Biochemist: The target is a ChbG/HpnK family deacetylase from Bacteroidota.

Target sequence: MINNIVSTLSVILMLSTEISTLAQQPPRLIVRGDDMGFSHAGNEALIKTMKEGIETSIEVIVPSPWFPEAVKLLQENPTVDVGIHLALTSEWDNIKYRPVSNCPSLTDEDGYFFPMIWPNKNYPGKALVEHSWTMSDIEKELRAQIELALRKVPNITHISGHMGCHNMSPEVGALAKKYL

Starting minibinder: MIINADDIPAEVEVFPDNTVKLSFPADQADPLLDEEFTVTVRALDDDIIEIKIGGEVFERRRKR

Backbone model:
């Protein structure tokens, strides 16, 4: 009984020492490049900064116009840490993209994603929340982006939200947590 | 949280496990190729993390 008590205290002390040592370690740094797939130049820059610079993680936009090239580059670099950058907007003036699924409540009259989630006085009527979006279409599109990314990209470890789309409503936030 | 370091916007996120994530948009990534451009993080105390980007110094409170 006494020997068991001493052994238990020794284990607790060792665990406490290891926990204290971890708490004193320097912060870890992750340098992340966002929006892979939005352009050819962006794809090249992100791969180059991963290979030759300080970048250690890449976020990819599945519905983006250069996603096929992004897939090729990520398959050629299968150990790079990759996140799915879930997207319900295409904010660039000259770089527009569409859902990967059939979700008409999420798009403008030309079938493109809106440029913003939230209203912006400089872009009246150009925010997704100003339109009759449906949760059914949100779920369909986010699932389709995730499934396509998991099929094509070798080292998906996490997801994130482009322009904070996962925060557009409590229901969307709950859905996003389901995939985390 | 967005900071500007040498005119490069960076999103900063600090996690409870003492991880600091710096996110750069793809169209701003080229300056990060400079071998002499550095990013370092260190704890100043239990609550404050120092972030040094390209010689500029920032402080952020650690998330608990």
């Amino acid at each position: 009984m006494i020997n068991n008590i001493v052994s238990t205290l020794s284990v607790i002390l060792m665990l406490s020492t290891e926990i204290s040592t971890l708490a004193q370690q320097p912060p870890r740094l992750i340098v992340r490049g966002d929006d892979m797939g939005f352009s050819h130049a962006g794809n090249e820059a992100l791969i180059k900064t991963m290979k030759e610079g300080i970048e250690t993680s890449i976020e990819v936009i599945v519905p983006s116009p250069w996603f096929p090239e992004a897939v090729k580059l990520l398959q050629e670099n299968p150990t790079v840490d990759v996140g799915i950058h879930l997207a319900l907007t295409s904010e660039w003036d000259n770089i527009k993209y569409r859902p990967v699924s059939n979700c008409p409540s999420l798009t403008d009259e030309d079938g493109y994603f809106f440029p913003m989630i939230w209203p912006n006085k400089n872009y009246p009527g150009k925010a997704l929340v100003e339109h009759s979006w449906t949760m059914s279409d949100i779920e369909k599109e986010l699932r389709a982006q995730i499934e396509l990314a998991l099929r094509k990209v070798p080292n998906i470890t996490h997801i994130s939200g482009h322009m904070g789309c996962h925060n557009m409503s409590p229901e969307v936030g709950a859905l996003a947590k389901k995939y985390l | 949280m967005i900071i500007n370091a040498d005119d490069i916007p960076a999103e900063v996120e600090v996690f409870p496990d003492n991880t600091v994530k710096l996110s750069f948009p793809a169209d701003q990534a080229d300056p990060l190729l400079d071998e002499e451009f550095t990013v370092t993080v260190r704890a100043l105390d239990d609550d404050i993390i120092e972030i040094k980007i390209g010689g500029e110094v920032f402080e952020r409170r650690r998330k608990r």

Structural biologist: All structures here are computed, and the binding outcomes are judged from those models rather than measured.

Biochemist: What does the first round, E11->D + L22->I + D30->P, do to the binder?

Structural biologist: It is predicted to impair binding, so the start remains the running best. The mutations lie in strand 2, strand 3 and helix 1, respectively. Neither design docks reliably, so contacts offer no explanation.

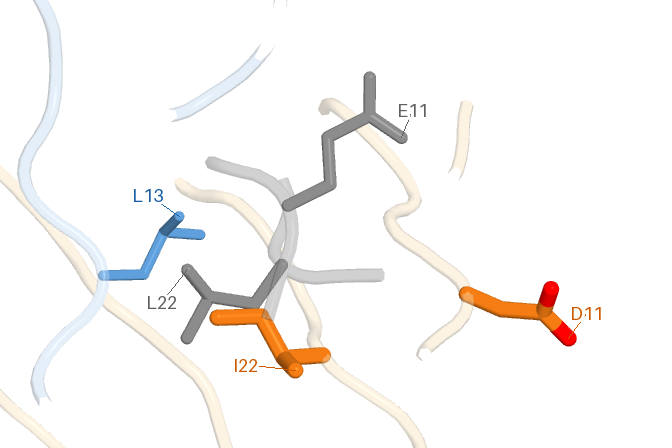
L22->I and E11->D with target L13, the old binder overlaid on the new pose; old side chains are gray, new ones orange and target residues blue. Here and below, any dashes link polar atoms that lie close in one sampled model; the text counts only contacts that most of the models share.

Biochemist: And T19->W + A26->W?

Structural biologist: Predicted affinity is lower, and both are dropped. These bulky rings in strand 3 and helix 1 leave the binder's placement uncertain, and neither can be singled out.

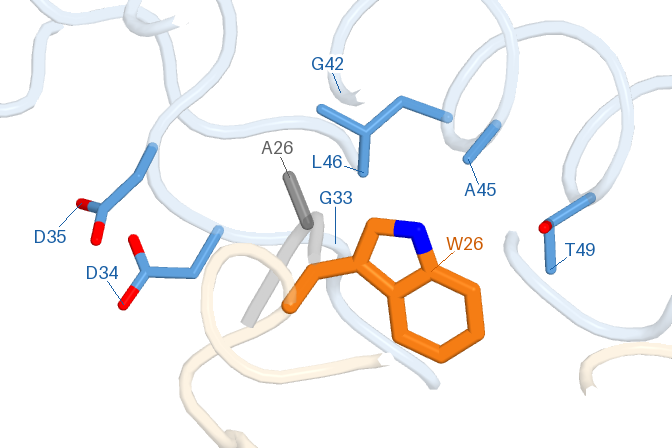
A26->W with target G33, D34, D35, G42, A45, L46 and T49.

Biochemist: What about K21->I, in strand 3?

Structural biologist: It is predicted to boost binding and becomes the running best. A credible pose appears, with isoleucine against target I30 and R32. Its branched, nonpolar side chain favors a strand, and losing the lysine may also remove repulsion from R32.

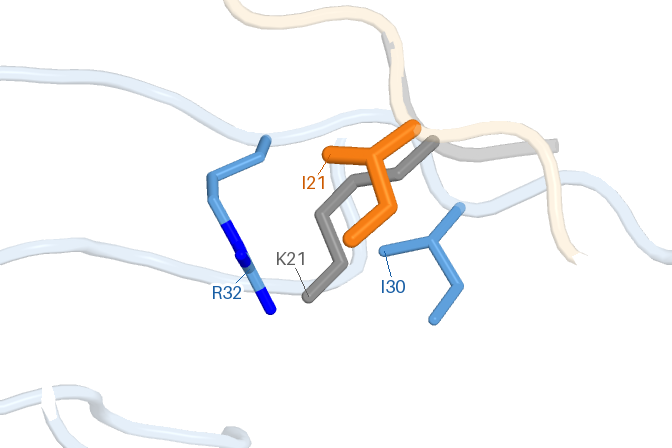
K21->I with target I30 and R32.

Biochemist: How does F37->M fare, in a binder loop?

Structural biologist: Predicted affinity is about unchanged, so F37 stays. Phenylalanine rests against target I54 while methionine finds no lasting partner, suggesting that this contact is dispensable.

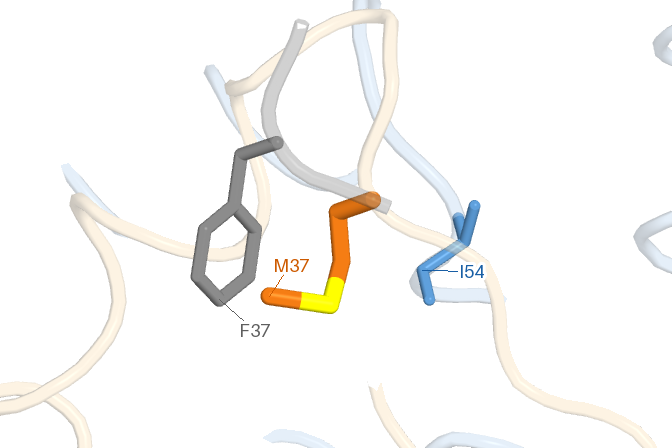
F37->M with target I54.

Biochemist: And A29->M, in helix 1?

Structural biologist: This design is predicted to bind more tightly, and we keep it. Alanine only grazes target T49, whereas methionine reaches G33, A45, L46, T49 and E55, plausibly filling space beside the target's helix. Binder N18 also trades a hydrogen bond to the target's Q25 backbone for contact with P27.

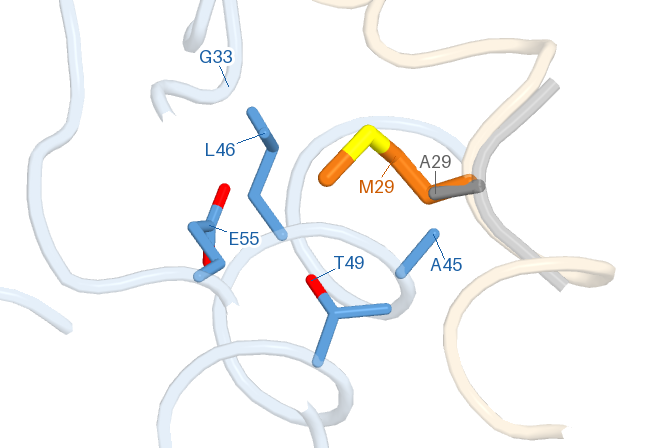
A29->M with target G33, A45, L46, T49 and E55.

Biochemist: What comes of N18->T + I21->M + S23->Y, all in strand 3?

Structural biologist: They are predicted to be very harmful and are discarded. Previously N18 met target P27 and paired with the R28 backbone, I21 lay against I30 and R32, and S23 touched R32. Now no dependable pose remains. Disturbing this paired strand is a likely cause, though the mutations can't be separated.

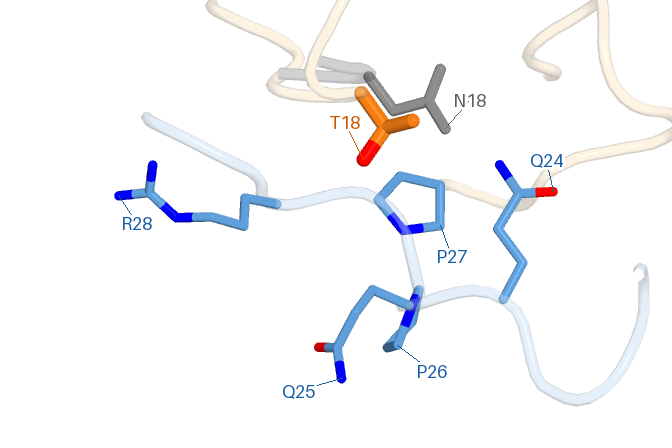
N18->T with target Q24, Q25, P26, P27 and R28.

Biochemist: What about D27->Q, in helix 1?

Structural biologist: It is predicted to be harmless, but with no gain it isn't adopted. Aspartate contacts target F38, while the neutral glutamine just brushes D35 and W92. Binder N18 regains its bond to target Q25 and binder T19 meets target I30, without evident benefit.

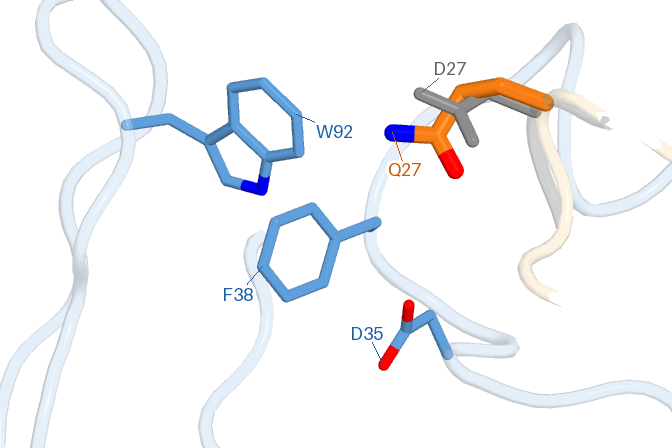
D27->Q with target D35, F38 and W92.

Biochemist: And R42->K, in strand 4?

Structural biologist: Predicted binding holds level, and R42 stays. Both side chains are positive, and both only skim target P27.

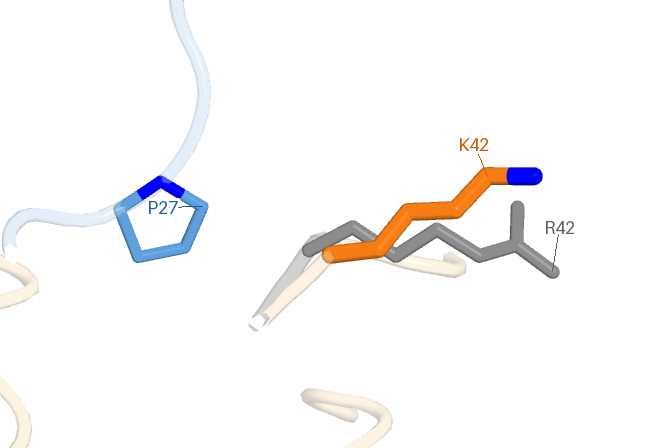
R42->K with target P27.

Biochemist: How about I21->M + M29->A + V41->Q?

Structural biologist: Together they are predicted to diminish binding sharply, so none is kept. The pose becomes unreliable as three nonpolar contacts change: I21 with target I30 and R32, M29 with the patch around L46, and strand 4's V41 with P27 and L29. I21->M features in both large setbacks so far, which makes it a suspect.

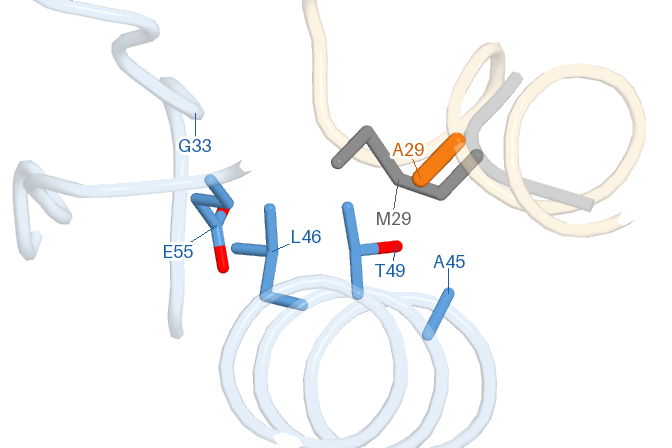
M29->A with target G33, A45, L46, T49 and E55.

Biochemist: What happens with L22->V + A43->K?

Structural biologist: The pair is predicted to improve binding and joins the running best. In strand 3, valine gives up leucine's contact with target L29 but retains the backbone hydrogen bonds to I30 and R32. In strand 4, lysine touches target P27 as alanine did and adds a hydrogen bond to the A23 backbone. Binder V39 also gains contact with target V31. Either valine's strand preference or lysine's reach could be responsible.

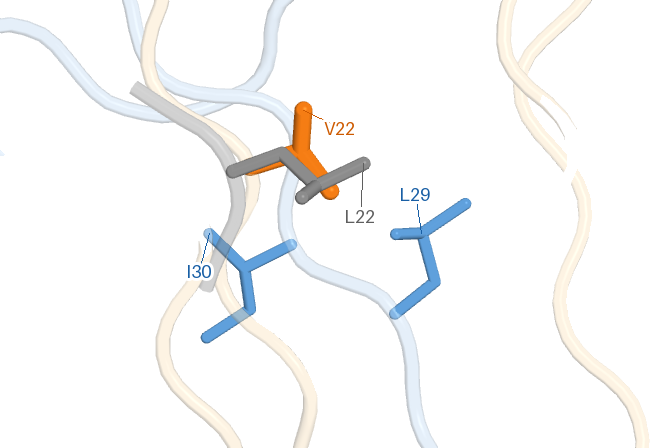
L22->V with target L29 and I30.

Biochemist: And M29->A by itself?

Structural biologist: Predicted affinity is much the same, and M29 stays. Of methionine's partners, alanine retains only target A45, and binder L32 loses target I54. The contacts don't explain this tolerance, though perhaps the revised strands now hold the binder well enough.

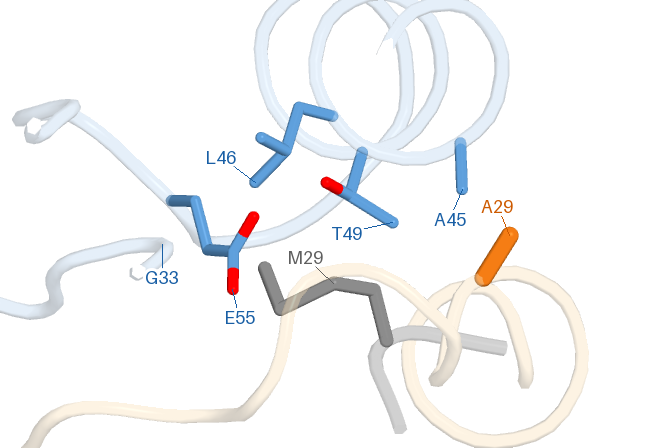
M29->A with target G33, A45, L46, T49 and E55.

Biochemist: What about N18->L + A26->S + D46->Y?

Structural biologist: They are predicted to be neutral overall and aren't carried forward. The pose shifts. Leucine loses the hydrogen bond to target Q25 but preserves the P27 contact and R28 pairing. Serine, in helix 1, keeps the backbone bond to target D34 and stays against G42 and L46, exchanging F38 for D35. The loop tyrosine loses aspartate's faint contact with target A23 and Q24.

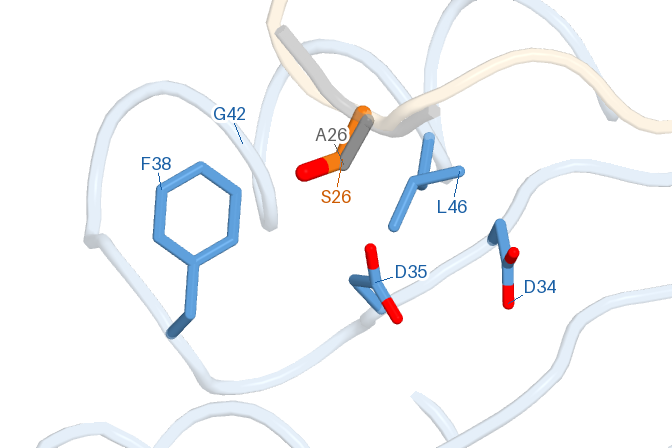
A26->S with target D34, D35, F38, G42 and L46.

Biochemist: And D27->L?

Structural biologist: It is predicted to leave binding about the same, so D27 remains. The nonpolar leucine touches target A41 as well as F38, but binder A26 loses F38 and binder M29 loses A45, possibly cancelling any benefit.

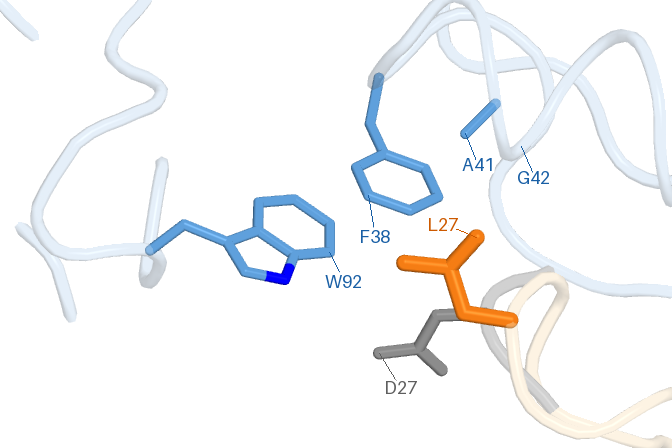
D27->L with target F38, A41, G42 and W92.

Biochemist: How does V12->I + D27->Q + P31->R turn out?

Structural biologist: Predicted affinity is higher, making this the running best. Glutamine lies against target W92 as well as F38, and binder M29 and L32 gain a backbone hydrogen bond and a contact, respectively, with target T49. Position 12 in strand 2 and position 31 in helix 1 have no persistent target partner before or after. Removing proline may let the helix settle, but D27->Q alone made no difference earlier, and no single mutation can take the credit.

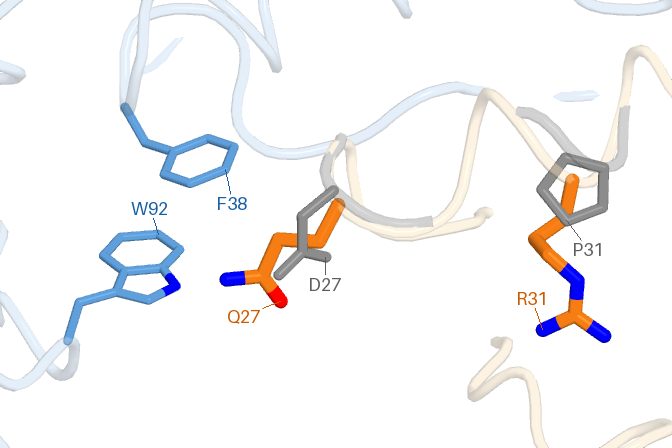
D27->Q and P31->R with target F38 and W92.

Biochemist: What does R42->K do in this background?

Structural biologist: It is again predicted to be neutral and is left out. Lysine, like arginine, makes only glancing contact with target P27.

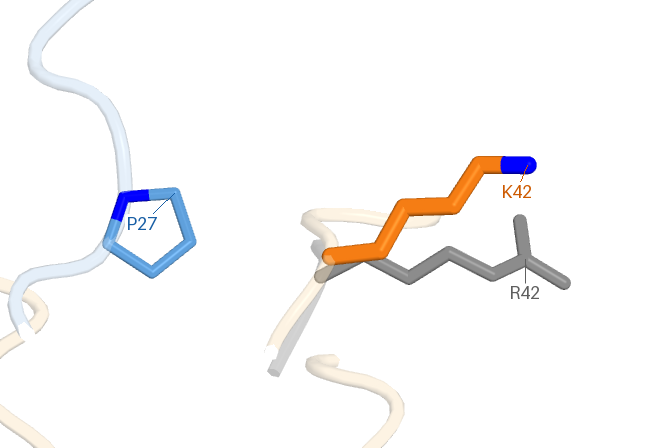
R42->K with target P27.

Biochemist: And V41->P?

Structural biologist: It is predicted to be harmless, though no better, so V41 stays. Proline often disrupts strands, but here its nonpolar ring preserves valine's contacts with target P27 and L29.

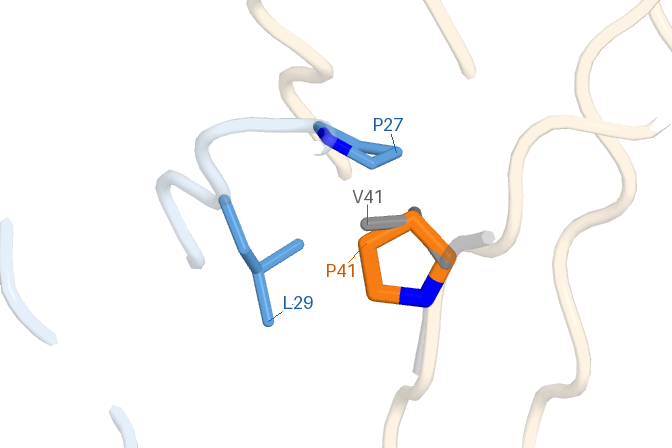
V41->P with target P27 and L29.

Biochemist: What about I21->E + M29->A + V41->E?

Structural biologist: This design is predicted to bind far more weakly and is set aside. It has no trustworthy pose. Charges replace the nonpolar side chains facing target I30 and R32, and P27 and L29, where burial would probably be costly. Methionine's contacts around T49 go too, but M29->A alone was tolerated earlier, pointing toward the glutamates.

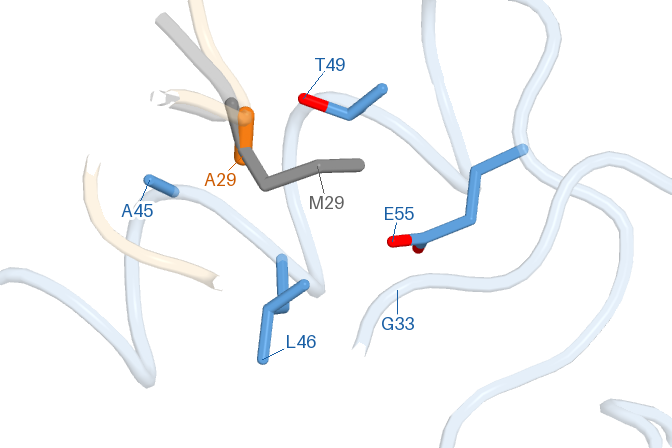
M29->A with target G33, A45, L46, T49 and E55.

Biochemist: Which design is best overall?

Structural biologist: The one carrying V12->I + K21->I + L22->V + D27->Q + A29->M + P31->R + A43->K. It is predicted to bind far more tightly than the start, with a confidently modelled interface.

Final sequence: MIINADDIPAEIEVFPDNTVIVSFPAQQMDRLLDEEFTVTVRKLDDDIIEIKIGGEVFERRRKR

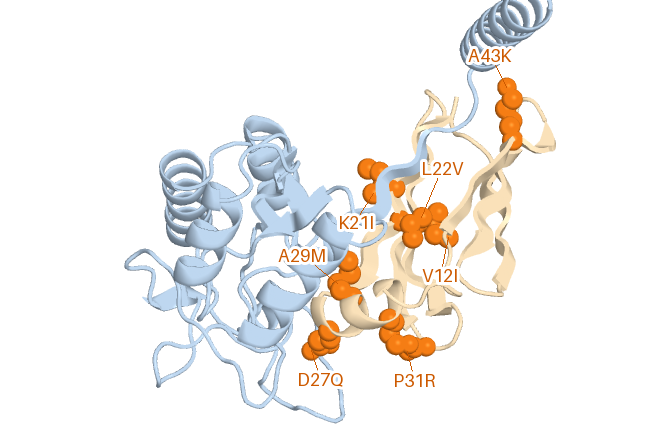
The final complex, with the target pale blue, the binder pale orange and side chains that differ from the start as orange spheres.

Biochemist: So what does this target want from a binder?

Structural biologist: The predictions favor strand pairing, with the backbone of binder N18, V20, V22 and F24 hydrogen-bonded along target R28 to D34. Isoleucine at binder position 21, over target I30 and R32, has the clearest support. Binder V39 and V41 cover the nonpolar patch around target L29, with proline also acceptable at 41, and K43 reaches the target backbone, at Q24 in the final model.

On helix 1, the models favor a small residue at 26, near target G42 and L46, and accommodate glutamine at 27 beside F38 and W92. Methionine at 29 helps early but later appears dispensable, while L32 and L33 cover the target's surface from K48 to I54.

They argue against replacing I21, putting polar or charged side chains at 41, and adding bulky rings at 19, 23 or 26, although each of those warnings rests on mutations made in combination.